Substitutions in a minibinder for a DUF1788 protein

The starting design was a helical minibinder of 91 residues, modelled against a DUF1788 domain-containing protein from Bacillales.

Target sequence: METLQERFATLERRLFVENFLDEQRTIIPNFLFAYHGEQEAHVNQGVQKILIKSKEHEKKIVEVNLFDVFTTLFAEELEDVFILAESEGLEMLLDAVEPTLNDSDSLVEAFNNLSKDSDVVLLTGVGTAYPIIHTNGLLKRLATSGHSKPIIVFYPGTFNGTQLKLFDRYEVVEDEYQIYVIA

Starting design: MSEEQRRKLELLRLALNVYHLAEVREHAKRRMPEEEVDAFLLRVFRNVVAYRGVSKEEFREKRDRLRALVEPHLPEDARRAVRRLFDRYER

A model of the two together, with the target as the first chain:
Amino acid sequence: METLQERFATLERRLFVENFLDEQRTIIPNFLFAYHGEQEAHVNQGVQKILIKSKEHEKKIVEVNLFDVFTTLFAEELEDVFILAESEGLEMLLDAVEPTLNDSDSLVEAFNNLSKDSDVVLLTGVGTAYPIIHTNGLLKRLATSGHSKPIIVFYPGTFNGTQLKLFDRYEVVEDEYQIYVIA
Amino acid sequence: MSEEQRRKLELLRLALNVYHLAEVREHAKRRMPEEEVDAFLLRVFRNVVAYRGVSKEEFREKRDRLRALVEPHLPEDARRAVRRLFDRYER
């Protein structure tokens, strides 16, 4: 059983020593770093360490936090979002934002803009953005749109070889897809 | 973004995490004795709150608004669990 520290050491070695993600591939898989939600603070510290370390290397690594993407997309409507949540509750908020996030290209375009000058994307904020943004649905849409950068998904849950389970639960819609456990 | 908007955004982020804890709770109920579930959820919640830098004083200011955002969309069992969670966290 590996500690979280050992797992981050493995990830850093793959990123900066082995250059594992630099391999030319016909299909670029998504990469997974799954953890228990109670480790969230330590995982974010490890992510920040990687981002700082990347400045010492020729590899540009960016963090894309899904909740920050949401607030960016709704920047001009944030007050209306707050009012709706407080007056009508989270369910009405979810219904109101769904067309922008799931039916339009806005989310994919925002993601691609944030990652365009990078070599590797660290995808964070999965737990924070759920259920506003569903990670596996986004990953499928990115693949369909031709996103070309390797994405490491920091996921507070488990992967059983076919399905991702947020906080080890079946209630999160989990579709079968290709994801590589990187550490 | 204004300081007021930032505070409202942090409230919304925290409310979403509390709402998601109902899902975590159902998983925990299948993996451990019932009497350990509340303690497990408290550990998860403490980690989330520590990560976001929310002080206990700030939490006390926000708790009623958090419950109002979250509880209408939870079954009764989960609502009671959130109330127990908040009470234990404040101690």

Helix 1 of the binder lay along a largely hydrophobic surface, where its L9, L12, L16 and Y19 met target residues including F67, F82, L90 and L93. Binder K8 formed a salt bridge with target E79. Helix 2 faced the target around E38 and E40, while helix 3 rested against target A85 and E86. All structures and effects on binding described here were computed predictions, not measurements.

Each candidate carried one substitution in the parent sequence, meaning the best design up to that point, and only improvements were carried forward.

1. The sequence containing L69Y, in helix 3, was predicted to bind about as tightly as the parent sequence. The leucine had rested against target A85 and E86, and the longer tyrosine kept both contacts while also reaching target L90. That extra reach brought no clear benefit, so leucine stayed.

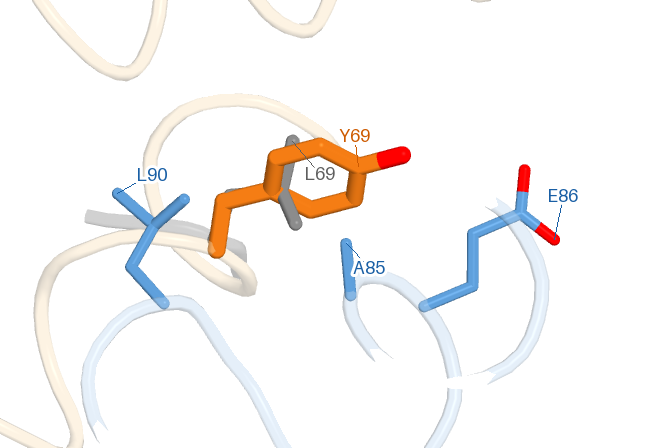
L69Y beside target A85, E86 and L90, with the old side chain in gray, the new one in orange and target residues in blue. Only one of the repeated predictions is pictured each time, with dashes for its possible hydrogen bonds; the text goes by what most predictions agree on, which may be fewer bonds.

2. For the E23K variant, in helix 1, predicted affinity rose greatly. The glutamate had made no steady contact with the target, and the lysine only grazed target E91. Elsewhere, binder Y19 gained a hydrogen bond to that same E91 and binder L69 met target L90, while binder R43 lost its salt bridge to target E38. Replacing a negative charge with a positive one near E91 may have relieved repulsion and let the neighbouring residues settle. E23K entered the parent sequence.

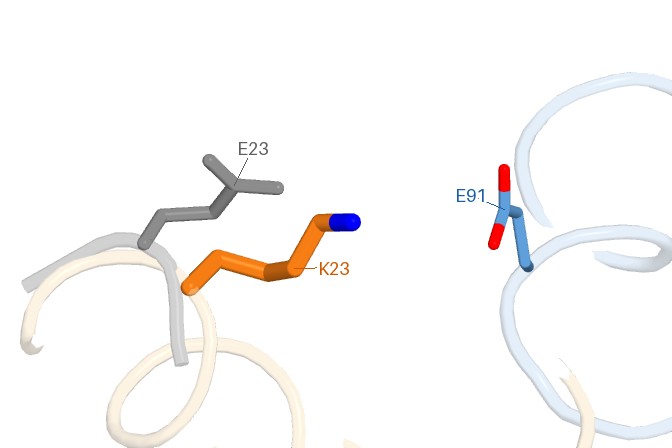
E23K near target E91, with the old binder laid onto the new pose.

3. The V24M substitution, in helix 1, sharply reduced predicted affinity. Both side chains touched target Y170, but farther away binder L69 lost its contact and backbone hydrogen bond with target L90, and binder Q5 left target F82. New contacts from binder L9 and L12 did not compensate. The longer methionine may have disturbed how the whole binder sat, and it was not kept.

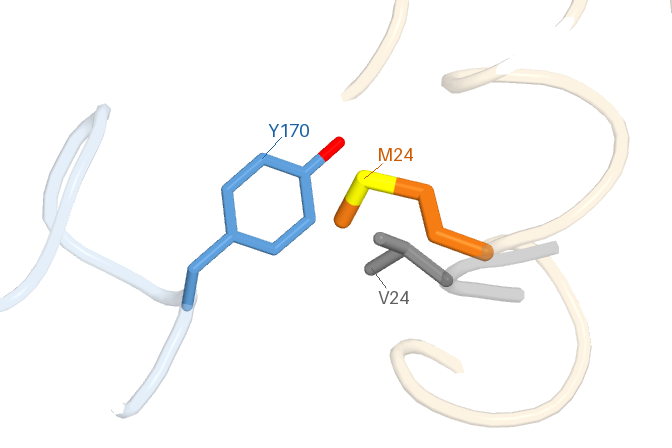
V24M shown with target Y170.

4. Against the target, the F40W variant, in helix 2, was predicted to perform on par with the parent sequence. The phenylalanine had only brushed target R169, whereas the larger tryptophan lay against target F167 and R169. The salt bridge from binder R43 to target E38 returned, but one from binder R31 to target E171 disappeared, as did hydrophobic contacts with target L90 and L93. Gains and losses apparently cancelled, and phenylalanine remained.

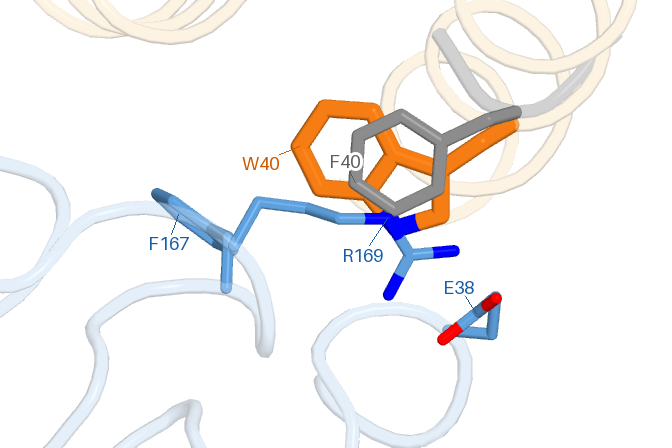
F40W with target E38, F167 and R169, the old binder superimposed on the new pose.

5. The sequence containing Y51W, in helix 2, was predicted to bind far more loosely. The tyrosine had touched target E40 and hydrogen-bonded to target T128. Tryptophan did neither and lay against target A41 and N44 instead, while binder Y19 and L69 lost their hold on target L94 and L90, respectively. A bulkier ring without a hydroxyl probably could not occupy the tyrosine's site. The parent sequence was unchanged.

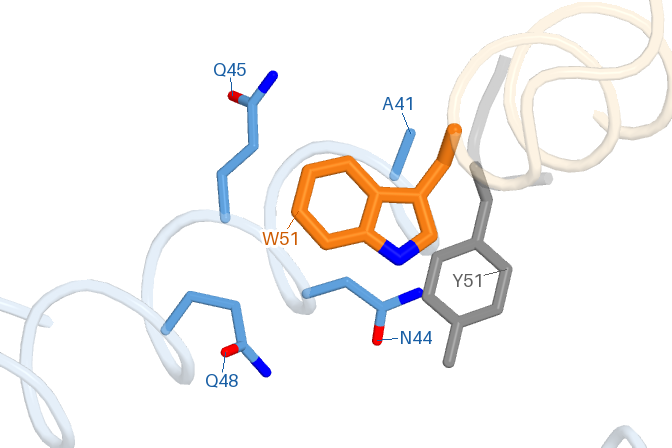
Y51W alongside target A41, N44, Q45 and Q48.

6. For the L69F variant, in helix 3, computed affinity fell steeply. Phenylalanine still touched target A85 and E86, but it lost the contact and backbone hydrogen bond that leucine now made with target L90. Binder L16 also parted from L90. Ring size alone was an unlikely cause, since tyrosine had been tolerated here before E23K. Either the altered parent sequence or the missing hydroxyl could have made the difference. Leucine was retained.

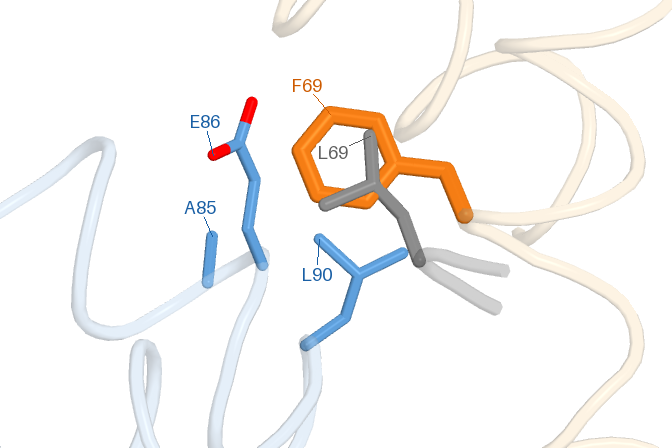
L69F next to target A85, E86 and L90.

7. The H20D substitution, in helix 1, enhanced predicted affinity. The histidine had lain against target Y130 and Y170. Aspartate kept the Y130 contact, added a hydrogen bond to it and formed a salt bridge with target R169. Binder H27 and F40 also reached target V172 and Y170, respectively. A carboxylate suits a neighbouring arginine, but the gain could also have come from removing the histidine ring and giving this target loop room to settle. H20D was carried forward with E23K.

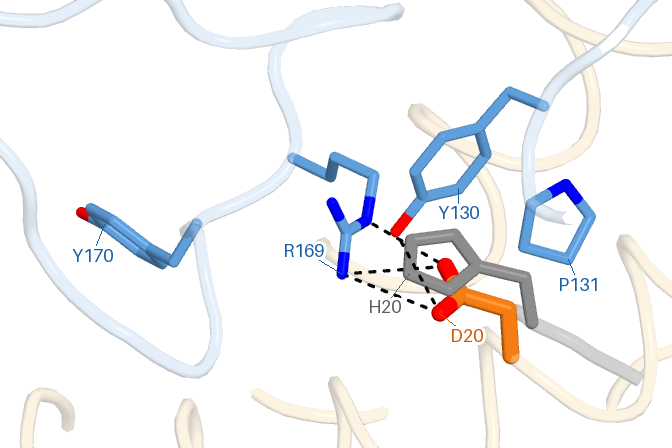
H20D among target Y130, P131, R169 and Y170.

8. The V44Q variant, in helix 2, was predicted to perform worse against the target than the parent sequence. Valine and glutamine both touched target R169, and binder Y51 even gained a hydrogen bond to target E40, so the contacts did not explain the decline. A compact nonpolar side chain may simply have fitted better here, and valine stayed.

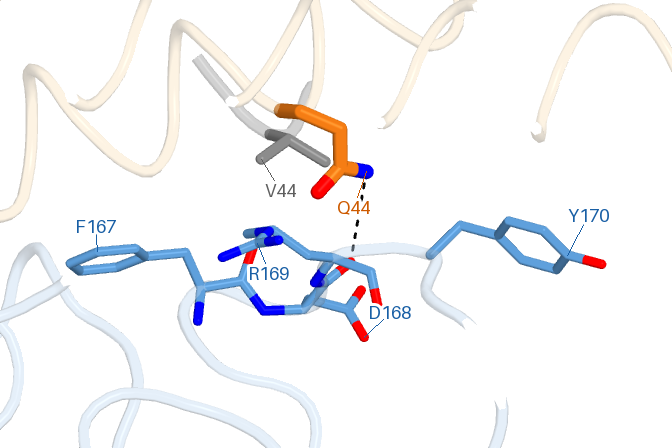
V44Q beside target F167, D168, R169 and Y170.

9. The sequence containing N47K, in helix 2, bound with essentially unchanged tightness in the prediction. The asparagine had hydrogen-bonded to target D168 and the backbone of target F167. Lysine exchanged those bonds for salt bridges with target E38 and D168, while binder D20 lost its hydrogen bond to target Y130. One set of polar interactions seemed to stand in for another, and the substitution was not adopted.

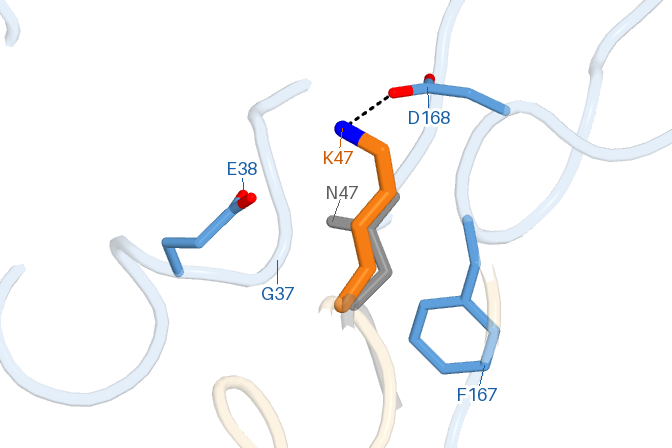
N47K with target G37, E38, F167 and D168.

10. For the D20G variant, in helix 1, predicted affinity stayed level. Glycine gave up the hydrogen bond to target Y130 and the salt bridge with target R169, and only skimmed target Y130 and P131. The binder shifted, losing some hydrophobic contacts but bringing its L16 onto target F67 and its N17 into a hydrogen bond with target T128. The aspartate's bonds were thus replaceable, which suggested that removing histidine had contributed to the earlier gain. Aspartate remained.

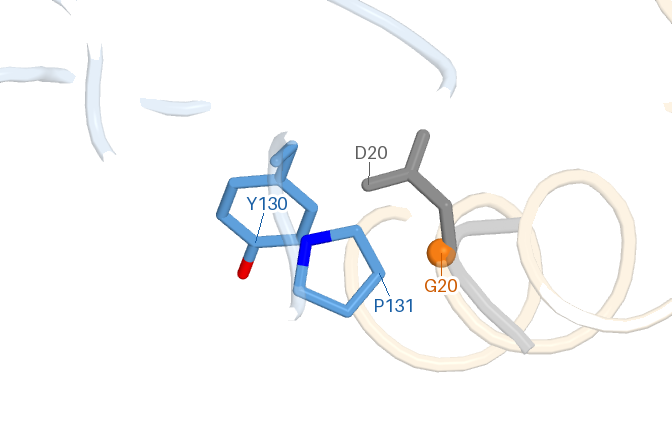
D20G near target Y130 and P131, with the old binder overlaid on the new pose.

11. The F40L substitution, in helix 2, was neutral with respect to modelled affinity. The phenylalanine had touched target R169 and Y170. Leucine kept only Y170, which binder V24 now reached as well. Taken with the tryptophan result, this suggested a position that accepted hydrophobic side chains of quite different sizes. The parent sequence kept phenylalanine.

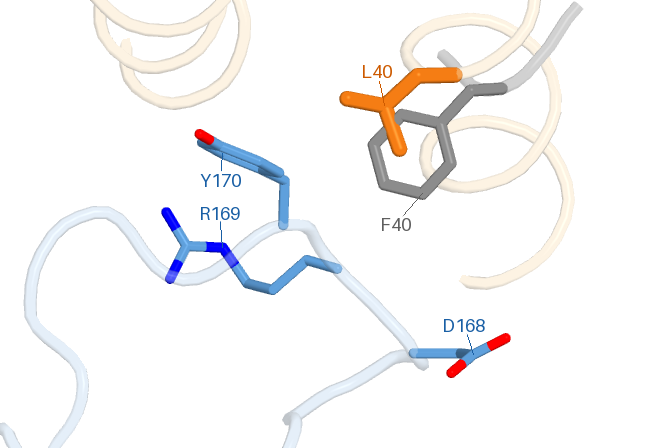
F40L alongside target D168, R169 and Y170.

12. Against the target, the Y51K variant, in helix 2, was predicted to perform far worse than the parent sequence. By now the tyrosine nestled among target G37, E40, G127, P156 and F167, with hydrogen bonds to target T128 and the backbones of G127 and T128. Lysine preserved the E40 and F167 contacts and a bond to T128, but lost the rest. A flexible, charged chain probably could not both fill the site and satisfy its backbone groups. Tyrosine was retained.

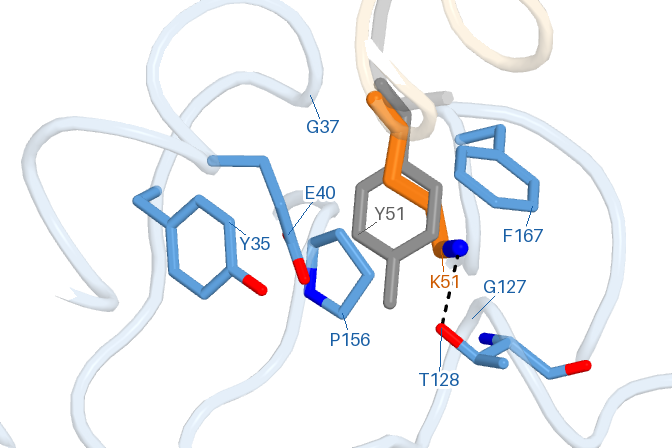
Y51K among target Y35, G37, E40, G127, T128, P156 and F167.

13. The sequence containing L9I, in helix 1, was predicted to bind more loosely. The leucine had contacted target F67, L78 and F82, whereas isoleucine reached the two phenylalanines but missed L78. Isoleucine has the same size as leucine but branches nearer the backbone, so the loss probably reflected shape. The substitution was dropped.

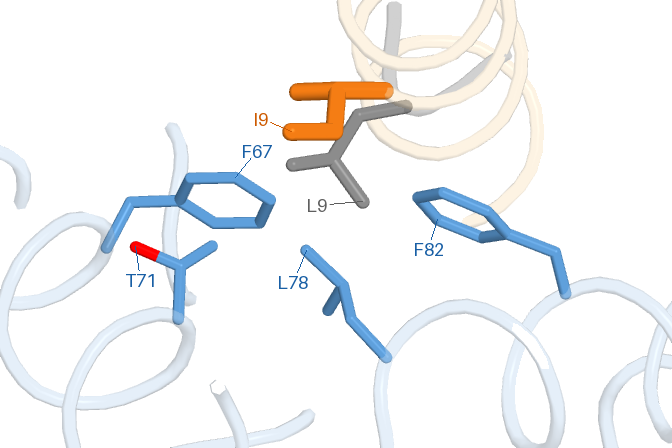
L9I with target F67, T71, L78 and F82.

14. For the L9Y variant, at the same position, predicted affinity fell relative to the parent sequence. Tyrosine kept contact with target F67 and found target F70, but gave up target L78 and F82. Both replacements had therefore lost L78, suggesting that leucine best matched the contours of this hydrophobic patch. Leucine again stayed.

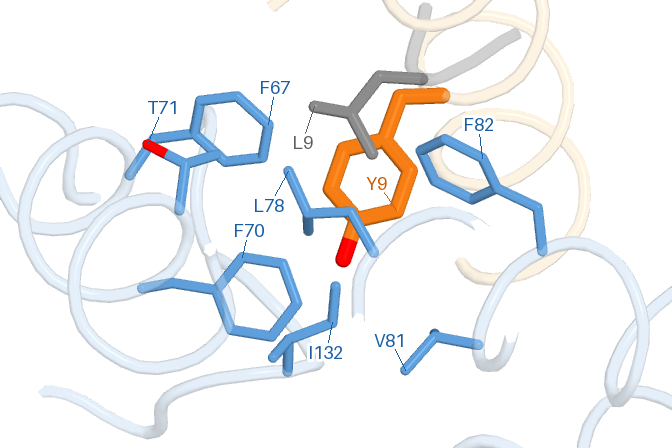
L9Y amid target F67, F70, T71, L78, V81, F82 and I132.

15. The H27L substitution, in helix 1, left computed affinity about the same. Histidine and leucine both lay against target Y170 and V172, and no contacts changed elsewhere. The polar ring of histidine apparently supplied nothing that a nonpolar side chain of similar size could not. The parent sequence stood.

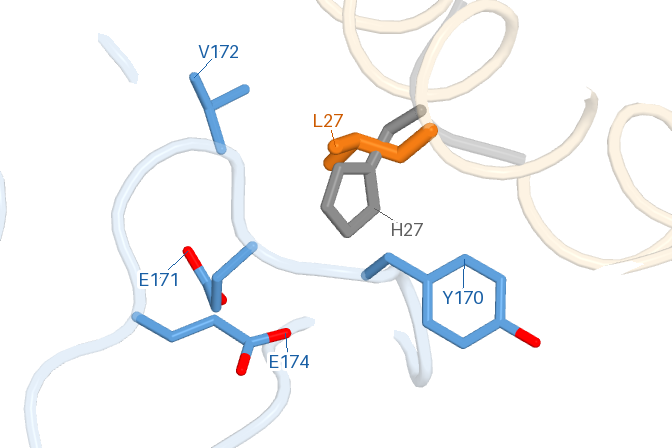
H27L beside target Y170, E171, V172 and E174.

16. The R52H variant, in helix 2, was predicted to perform better against the target than the parent sequence. The arginine had made only glancing contact with target G127, T128 and Y130, and histidine just brushed T128. Elsewhere, binder Q5 gained a hydrogen bond to target E79, binder N17 gained one to the backbone of target G127, and binder L9 reached target T71. Binder D20 and Y51 each lost a hydrogen bond, and binder L12 left target F82. The benefit was probably indirect, perhaps from removing a long, charged side chain at the rim of the interface. R52H joined the parent sequence.

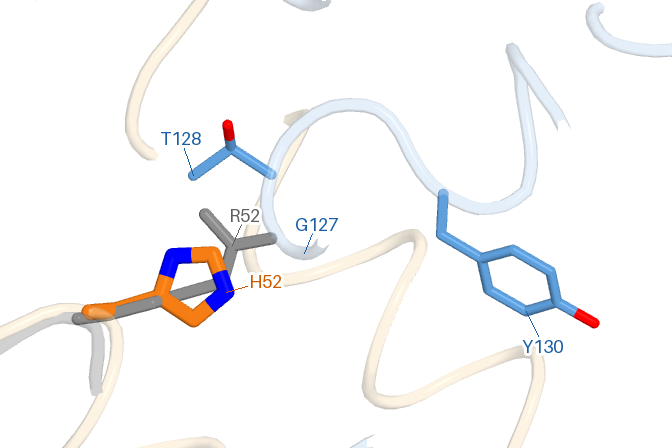
R52H near target G127, T128 and Y130.

17. The sequence containing V82L, in helix 4, was expected to bind about as tightly as the parent sequence. Neither side chain made steady contact with the target, and although binder K8 lost its salt bridge to target E79, there was no clear cost. A conservative change away from the interface seemed to matter little, and valine was kept.

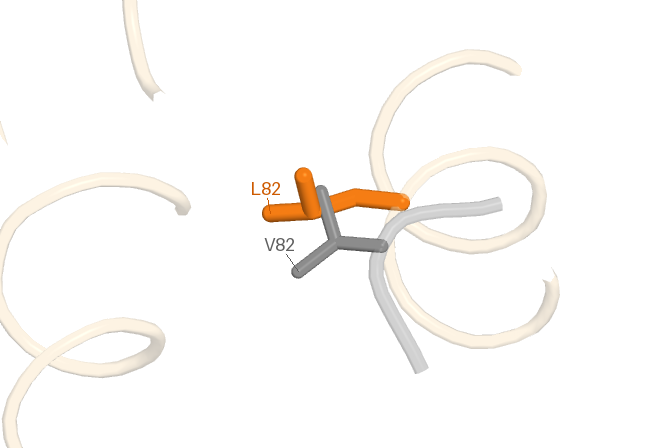
V82L, with no target residue close enough to be drawn.

The best design overall combined H20D, E23K and R52H. It was predicted to bind far better than the starting design, and its interface was modelled with confidence.

Final design: MSEEQRRKLELLRLALNVYDLAKVREHAKRRMPEEEVDAFLLRVFRNVVAYHGVSKEEFREKRDRLRALVEPHLPEDARRAVRRLFDRYER

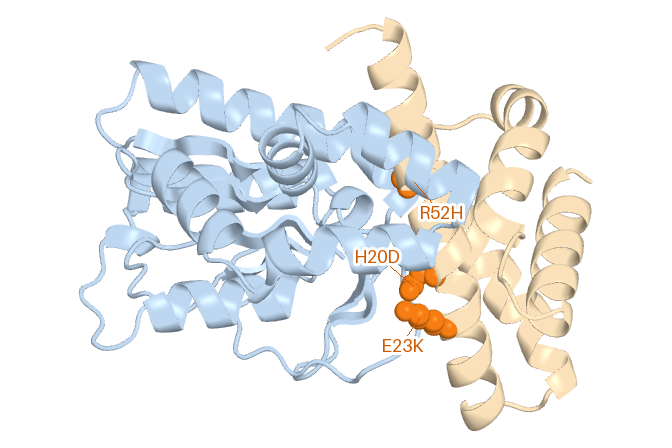
The whole final complex, with the target in pale blue, the binder in pale orange and the side chains that differ from the start as orange spheres.

For this target, the predictions favored a hydrophobic face on binder helix 1, with L9, L12, L16 and Y19 covering the patch formed by target F67, L78, F82, L90, L93 and L94. Of those binder positions only 9 was varied, and it preferred leucine to isoleucine or tyrosine. On helix 2 they strongly favored tyrosine at position 51, where its ring lay among target residues including P156 and F167 and it hydrogen-bonded to the backbone of target G127 and T128.

Around these anchors, the predictions favored lysine over glutamate at binder position 23 near target E91, a small residue (aspartate or glycine) over histidine at 20, and histidine over arginine at 52. Binder positions 27, 40 and 47 tolerated the alternatives tried. The choices to avoid were tryptophan or lysine at 51, methionine or glutamine in place of the valines at 24 and 44 respectively, and phenylalanine in place of leucine at 69. Extra contacts alone did not reliably raise predicted affinity, and the largest gain came from reversing a charge at a position that scarcely reached the target.